# Designing an antibody Fv against an HTH cro/C1-type protein

The target is an HTH cro/C1-type domain-containing protein from Sphingobacteriaceae.

Target sequence: MSKDRKHKRNEHGINVLSKNIRKHRKLKGWTIQQLADKLDLDYSQISRMERGIVNSNVSIIFNIANILEIKAKELLDEDDV

Starting binder, numbered sequentially along each chain: VH: EVQLVESGGGLIQPGGSLRLSCVVSGFTVSSYVMSWIRQAPGKGLEWVSVILTGGSTFYADSVKGRFTISRDSSQNTLYLQMNSLRAEDTAVYYCARLYDNPTAWGQGTLVTVSS VL: DIQMTQSPSPLSASVGDRVTITCQASQDIDDFLNWYQQKPGKAPKLLIHDASSLQAGVPSRFSGSGSGTDFTFTISSLQPEDIATYYCQQELGARTTFGGGTKVEIK

This is the structural model for those sequences.
């Protein structure tokens, strides 16, 4: 008998974040690799965020916003969803 | 070297259960998104289940409630528990590391569900 | 789920022909699409990732293009060893899906 419990996921929030990371990276004209390098992360880590499969913590959201030179609220903007 | 080796397939009667194992090497199973993909004889590839790095799981509608994906980091092994098996579950089952570049696949293990 | 509609299926062509396979996604998947080659009895082999990026060691006669919903896979000059079934796979969200496959045969 398993007691494995998953971390609760807000799929809407993950999708909002993924779309906004992708939008703002493209507006900068950056590749996924360039964004990853600026964050000192691997390509796969950014790629998974943009694919909507990572439940990102608050620190990552603010670090990404800082690198993109935007406010964190712009990564959470639901108008495009 | 990245390797994925499935086992646990075989012949089973409808309503039976099997547990598939996928022993991985060259990476830590819990650090990657791991999936089960199946292929019925002569048919296309069909996604079955995924376990994300944070532990969240998702299932194809056709198997939800009957199949359970899990992993054991100490054994570096991915599992698929298959319950209430049906004839339409007959397929080769692949363990795959997806959502990564490059993707990686095992060679598959055959599950045959027949009276 | 995101539906992947793959065509043609099957496809018959001569050695040296240009072969084109298409996939259409039921919604915008950006460029999160892979192309695989599968030979009988073998696991799928990744040829193209992210719609157009060729895997290391894959011959340059293979290529991919597209973004959004419409994607194309091309073999510029079909070789006998290219007899296989080809699949597209989308990787947007946790629920990956595959096209129905295109079996490529030599006339």
């Amino acid at each position: 008998m398993s007691k494995d419990r998953k971390h609760k996921r807000n799929e809407h929030g993950i999708n909002v974040l993924s779309k906004n990371i992708r939008k703002h990276r493209k507006l900068k004209g950056w590749t996924i690799q360039q964004l990853a390098d600026k964050l000192d992360l691997d390509y796969s880590q950014i790629s998974r965020m943009e694919r909507g499969i990572v439940n990102s913590n608050v620190s990552i959201i603010f670090n990404i916003a800082n690198i993109l030179e935007i406010k964190a609220k712009e990564l959470l903007d639901e108008d495009d969803v | 070297e990245v390797q994925l080796v499935e086992s646990g397939g075989g012949l089973i009667q409808p309503g039976g259960s099997l547990r598939l194992s996928c022993v991985v090497s060259g990476f830590t199973v819990s650090s990657y998104v791991m999936s089960w993909i199946r292929q019925a004889p002569g048919k296309g590839l069909e996604w079955v289940s995924v376990i994300l790095t944070g532990g969240s799981t998702f299932y194809a509608d056709s198997v939800k409630g009957r199949f359970t994906i899990s992993r054991d980091s100490s054994q570096n092994t991915l599992y698929l528990q298959m319950n209430s098996l049906r004839a339409e579950d007959t397929a080769v089952y692949y363990c795959a590391r997806l959502y990564d570049n490059p993707t990686a696949w095992g060679q598959g293990t055959l599950v045959t569900v027949s009276s | 789920d995101i539906q992947m509609t793959q065509s043609p299926s099957p496809l018959s062509a001569s050695v040296g022909d240009r072969v084109t396979i298409t996939c259409q996604a039921s919604q915008d998947i950006d460029d999160f699409l892979n192309w695989y080659q599968q030979k009988p009895g073998k696991a799928p082999k990744l040829l193209i990732h992210d719609a157009s990026s060729l895997q290391a060691g894959v011959p340059s006669r293979f290529s991919g293009s597209g973004s959004g919903t419409d994607f194309t896979f091309t073999i510029s000059s079909l070789q006998p060893e290219d007899i296989a079934t080809y699949y597209c796979q989308q990787e947007l969200g946790a629920r990956t899906t595959f096209g129905g496959g295109t079996k490529v045969e030599i006339k």

All structures and binding effects here are computed predictions, not measurements.

1. Q: VH Thr57Asn/Phe58Leu (CDR-H2) with VL Asp50Thr (CDR-L2) alters residues that respectively graze target Lys6, rest against Arg9 and Glu11, and bond to Tyr43 and Arg51. Is this mutant worth ordering over the starting design, our incumbent? A: No, predicted binding drops. VH Asn57 still grazes Lys6, but VH Leu58 and VL Thr50 make no lasting contact. Losing an aromatic surface and a salt bridge probably explains it.

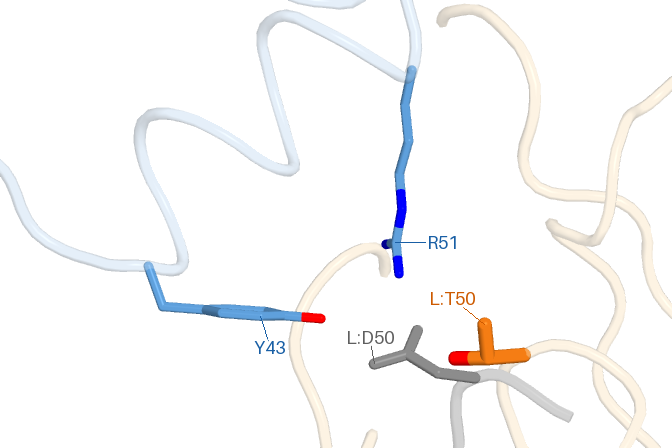
VL Asp50Thr near target Tyr43 and Arg51, with the old side chain gray, the new one orange and target residues blue. Here and below, any dashes link polar atoms that lie close in one sampled model; the description keeps to bonds found in a majority of the models.

2. Q: VH Leu52 (CDR-H2) leans on target Ile53, while VH Asn101 (CDR-H3) has no steady partner. How would you classify predicted binding after VH Leu52Phe/Asn101Pro? A: Greatly decreased. No reliable binding arrangement emerges. The ring may be too bulky, or proline may distort the loop.

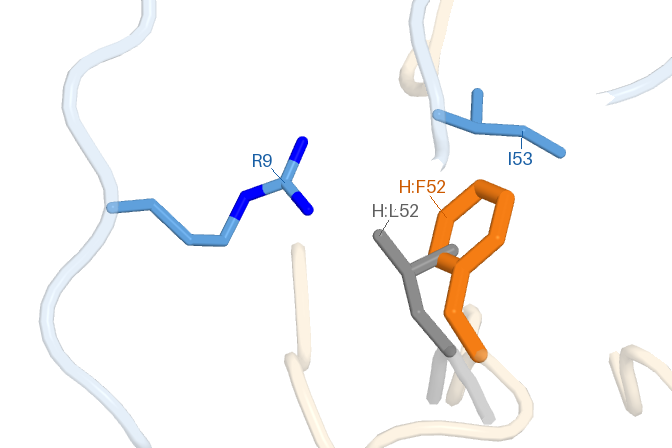
VH Leu52Phe, overlaid on the incumbent's pose, with target Arg9 and Ile53.

3. Q: Hypothetically, would VH Leu52Phe/Phe58Ala, changing the contacts with target Ile53, Arg9 and Glu11, make binding worse or better? A: Much worse, by prediction. The pose is again uncertain. Adding a ring at one position apparently cannot make up for removing one at the other.

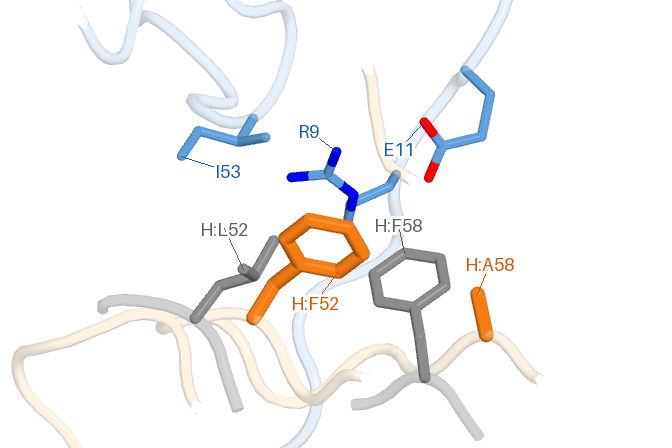
VH Leu52Phe/Phe58Ala with target Arg9, Glu11 and Ile53.

4. Q: VH Leu52Gly/Ser56Thr/Phe58Pro changes those same two positions plus a CDR-H2 serine lying against target Arg9. Does it weaken or strengthen the association? A: It is predicted to weaken it sharply, leaving no dependable pose. Glycine and proline remove much of the loop's packing surface and may also reshape it.

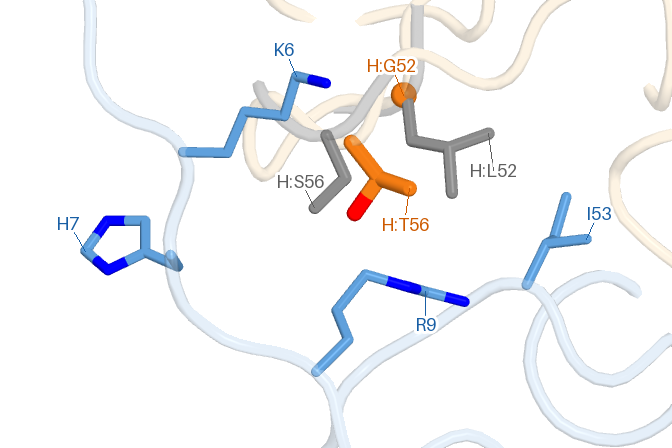
VH Ser56Thr/Leu52Gly, overlaid on the incumbent's pose, with target Lys6, His7, Arg9 and Ile53.

5. Q: Neither VH Asn101 nor VL Asp31 (CDR-L1) holds a steady target contact. Is VH Asn101Ser with VL Asp31Glu predicted to bind more strongly? A: Yes, and it becomes the incumbent. VH Ser101 stays unengaged, while VL Glu31 forms a salt bridge with target Lys26. Glutamate's extra carbon plausibly brings the charge within reach, though neither replacement is tested alone.

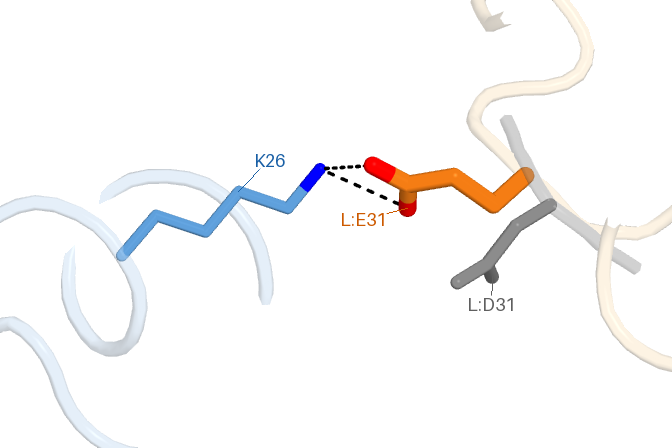
VL Asp31Glu with target Lys26.

6. Q: VL Asp50 pairs with target Arg51. In CDR-L3, VL Gly93 hydrogen-bonds to that arginine backbone to backbone, and VL Ala94 brushes Ile53. Should I worry about VL Asp50Met/Gly93Val/Ala94Trp? A: Yes, binding is predicted to worsen greatly. No convincing pose appears. Methionine cannot form the salt bridge, and two larger side chains may crowd CDR-L3.

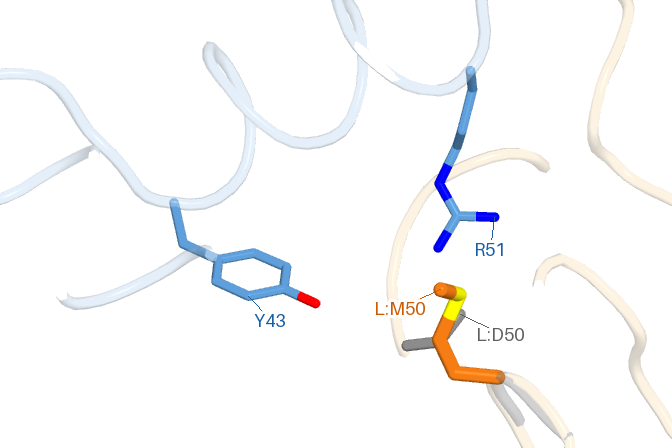
VL Asp50Met, overlaid on the incumbent's pose, with target Tyr43 and Arg51.

7. Q: VH Thr57 now hydrogen-bonds to target Lys6, VL Asp30 (CDR-L1) pairs with Arg22 and Lys26, and VL Leu92 (CDR-L3) lies against Arg51. Would you order VH Thr57Glu with VL Asp30Gln/Leu92Thr? A: No, predicted binding drops steeply. The pose shifts. VH Glu57 gains a salt bridge to Lys6 and VL Glu31 one to Arg22, but neutral VL Gln30 keeps only a hydrogen bond and packing with Arg22, and VL Thr92 hardly reaches Arg51. The VL losses likely outweigh the gains.

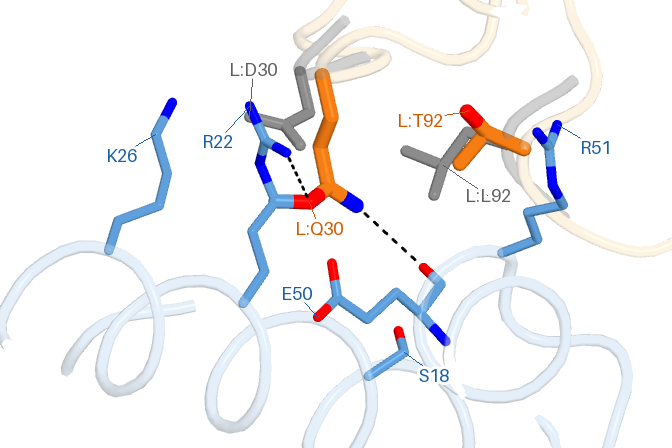
VL Asp30Gln/Leu92Thr with target Ser18, Arg22, Lys26, Glu50 and Arg51.

8. Q: VH Thr57Glu with VL Gly93Arg alters the hydrogen-bond partners of target Lys6 and Arg51. Is predicted binding increased, decreased or unchanged? A: Greatly decreased, with no trustworthy pose. A long, positive side chain may be unwelcome on this basic surface.

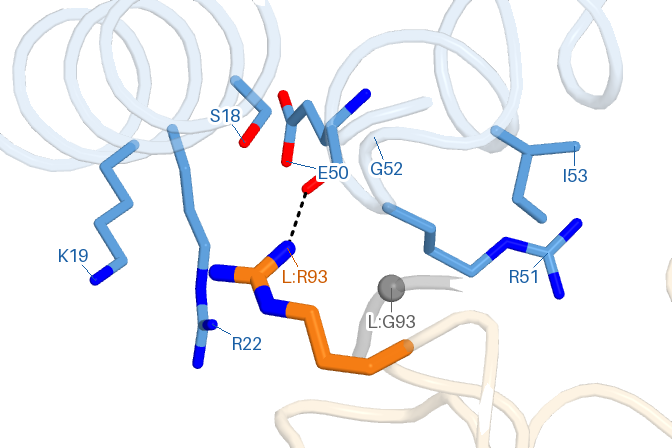
VL Gly93Arg with target Ser18, Lys19, Arg22 and Glu50 through Ile53.

9. Q: VH Asp100 (CDR-H3) forms a salt bridge with target Arg48, and VL Leu92 contacts Arg51. Would VH Asp100Glu with VL Leu92Phe bind worse or better? A: Far worse, the prediction says. VH Glu100 keeps the bridge and hydrogen-bonds to Ser44, but VL Phe92 meets Lys19 instead of Arg51, and the pose moves. Either larger side chain could be displacing the binder.

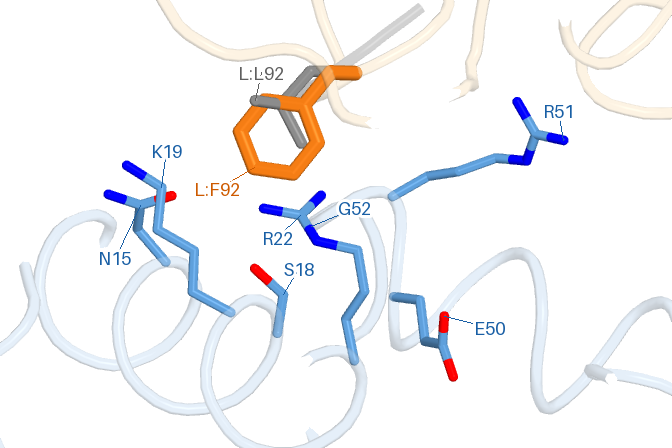
VL Leu92Phe with target Asn15, Ser18, Lys19, Arg22, Glu50, Arg51 and Gly52.

10. Q: VH Tyr32 (CDR-H1) skims target Arg48, and VL Gly93 bonds to Arg51's backbone. Does VH Tyr32Lys with VL Gly93Arg weaken or strengthen the association? A: It weakens it in the model. VL Arg93 keeps the backbone bond and contacts Asn15, but VH Lys32 puts positive charge beside Arg48, a likely source of repulsion. VH Leu52 also loses its packing with Ile53.

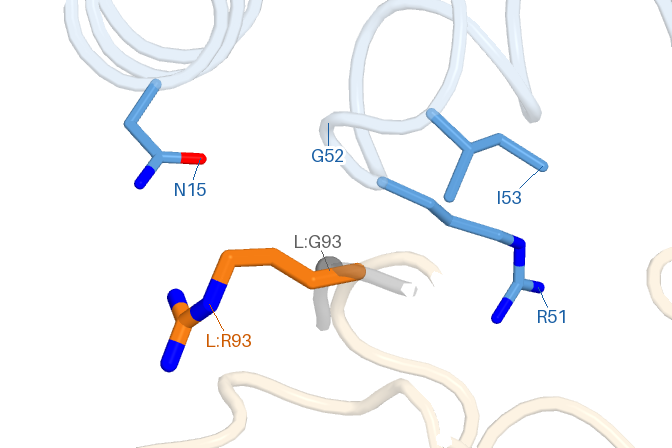
VL Gly93Arg with target Asn15, Arg51, Gly52 and Ile53.

11. Q: VH Thr103Pro changes a CDR-H3 residue with no steady target contact, and VL Gly93Arg again changes Arg51's backbone partner. Is this mutant predicted to bind more strongly? A: No, more weakly. VH Pro103 remains unengaged and the backbone bond survives, but VH Phe58 loses target Glu11 as other contacts rearrange. The cause is unclear, though every Arg93 mutant has fallen short.

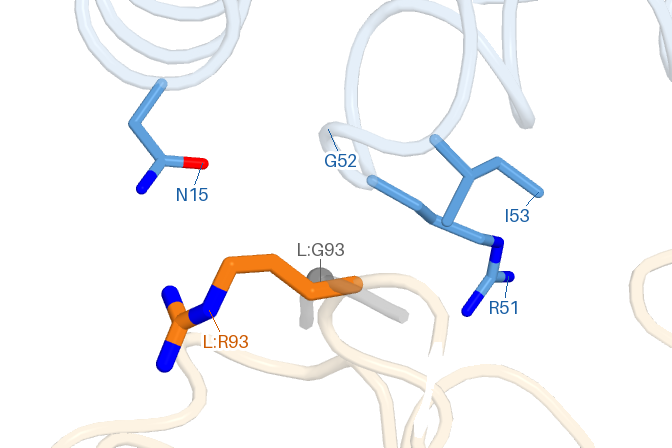
VL Gly93Arg beside target Asn15 and Arg51 through Ile53.

12. Q: VH Thr57 hydrogen-bonds to target Lys6, and VH Ser101 has no steady partner. Might VH Thr57Glu/Ser101Gln wreck binding? A: No, it is predicted to enhance it, and this mutant takes over as incumbent. VH Glu57 makes a salt bridge with Lys6, while VH Gln101 brushes Arg51. Charge pairing may help, which suggests the accompanying VL replacements were the trouble in mutants 7 and 8.

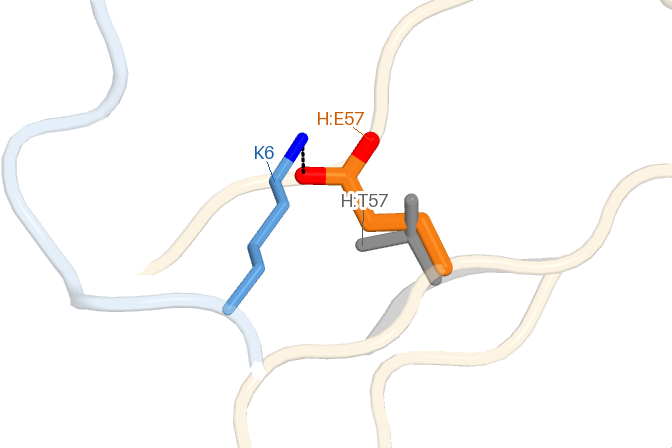
VH Thr57Glu with target Lys6.

13. Q: VH Gly55 (CDR-H2) grazes target Lys6, VL Phe32 (CDR-L1) rests against Arg22, Glu50 and Arg51, and VL Leu92 against Arg51. Is VH Gly55Gln with VL Phe32Trp/Leu92Tyr one to order? A: Yes, predicted binding improves, making it the incumbent. VH Gln55 only skims Lys3 and Lys6. VL Trp32 covers Glu50 and Arg51 and hydrogen-bonds to Glu50's backbone. VL Tyr92 spreads across Asn15, Ser18, Lys19, Arg51 and Gly52, hydrogen-bonding to Asn15. VL Asp28 gains a salt bridge to Lys19, though VL Asp30 loses Lys26. Both new rings offer a polar group that phenylalanine lacks, which may explain the contrast with mutant 9.

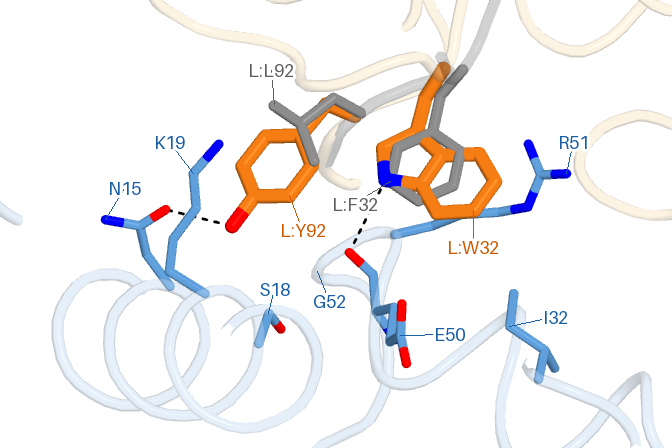
VL Leu92Tyr/Phe32Trp with target Asn15, Ser18, Lys19, Ile32, Glu50, Arg51 and Gly52.

14. Q: VL Trp32 engages target Glu50 and Arg51, while VL Thr96 (CDR-L3) has no steady contact. How would you classify predicted binding after VL Trp32Phe/Thr96Leu? A: Decreased. VL Phe32 regains Arg22 but cannot hydrogen-bond to Glu50, and the bridge from VL Asp28 to Lys19 disappears. This supports a role for tryptophan, although VL Leu96, still out of contact, could act indirectly.

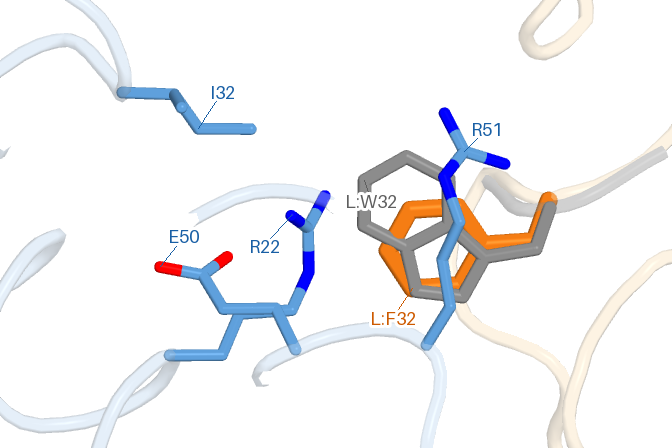
VL Trp32Phe with target Arg22, Ile32, Glu50 and Arg51.

15. Q: VH Tyr32 skims target Arg48, and VH Leu52 now only grazes Arg9 and Ile53. Would VH Tyr32Arg/Leu52Val make binding worse or better? A: Worse, as modelled. VH Arg32 sits close to Arg48, probably repelling it as lysine may have done. The shorter VH Val52 falls out of contact, and VH Phe58 loses Glu11.

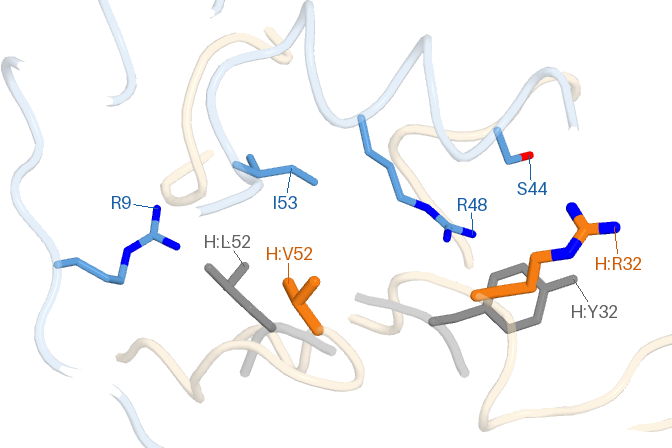
VH Tyr32Arg/Leu52Val with target Arg9, Ser44, Arg48 and Ile53.

The best design is mutant 13, carrying VH Gly55Gln/Thr57Glu/Asn101Gln and VL Asp31Glu/Phe32Trp/Leu92Tyr. It is predicted to bind far better than the start, with a confidently modelled interface.

Final sequence: VH: EVQLVESGGGLIQPGGSLRLSCVVSGFTVSSYVMSWIRQAPGKGLEWVSVILTGQSEFYADSVKGRFTISRDSSQNTLYLQMNSLRAEDTAVYYCARLYDQPTAWGQGTLVTVSS VL: DIQMTQSPSPLSASVGDRVTITCQASQDIDEWLNWYQQKPGKAPKLLIHDASSLQAGVPSRFSGSGSGTDFTFTISSLQPEDIATYYCQQEYGARTTFGGGTKVEIK

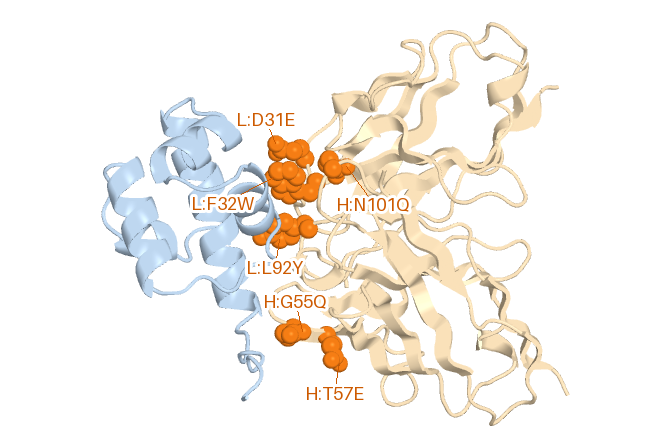
The final complex, with the target pale blue, the binder pale orange and side chains that differ from the start as orange spheres.

What does this target want? The predictions favor acidic side chains facing its basic surface: VL Asp28, Asp30 and Glu31 at target Lys19 and Arg22, VL Asp50 and Glu91 at Arg51, and VH Asp100 at Arg48. They favor hydrogen-bonding aromatics around Arg51, namely VL Trp32 and Tyr92, and keeping VL Gly93 against its backbone. VH Phe58 and Tyr99 supply rings for target Arg9, Glu11 and Ile53.

The predictions argue against positive charge at VH 32, neutralizing VL Asp30 or Asp50, enlarging VL Gly93, and replacing VH Leu52 or Phe58. Because every mutant combines replacements, these preferences for individual positions remain inferences.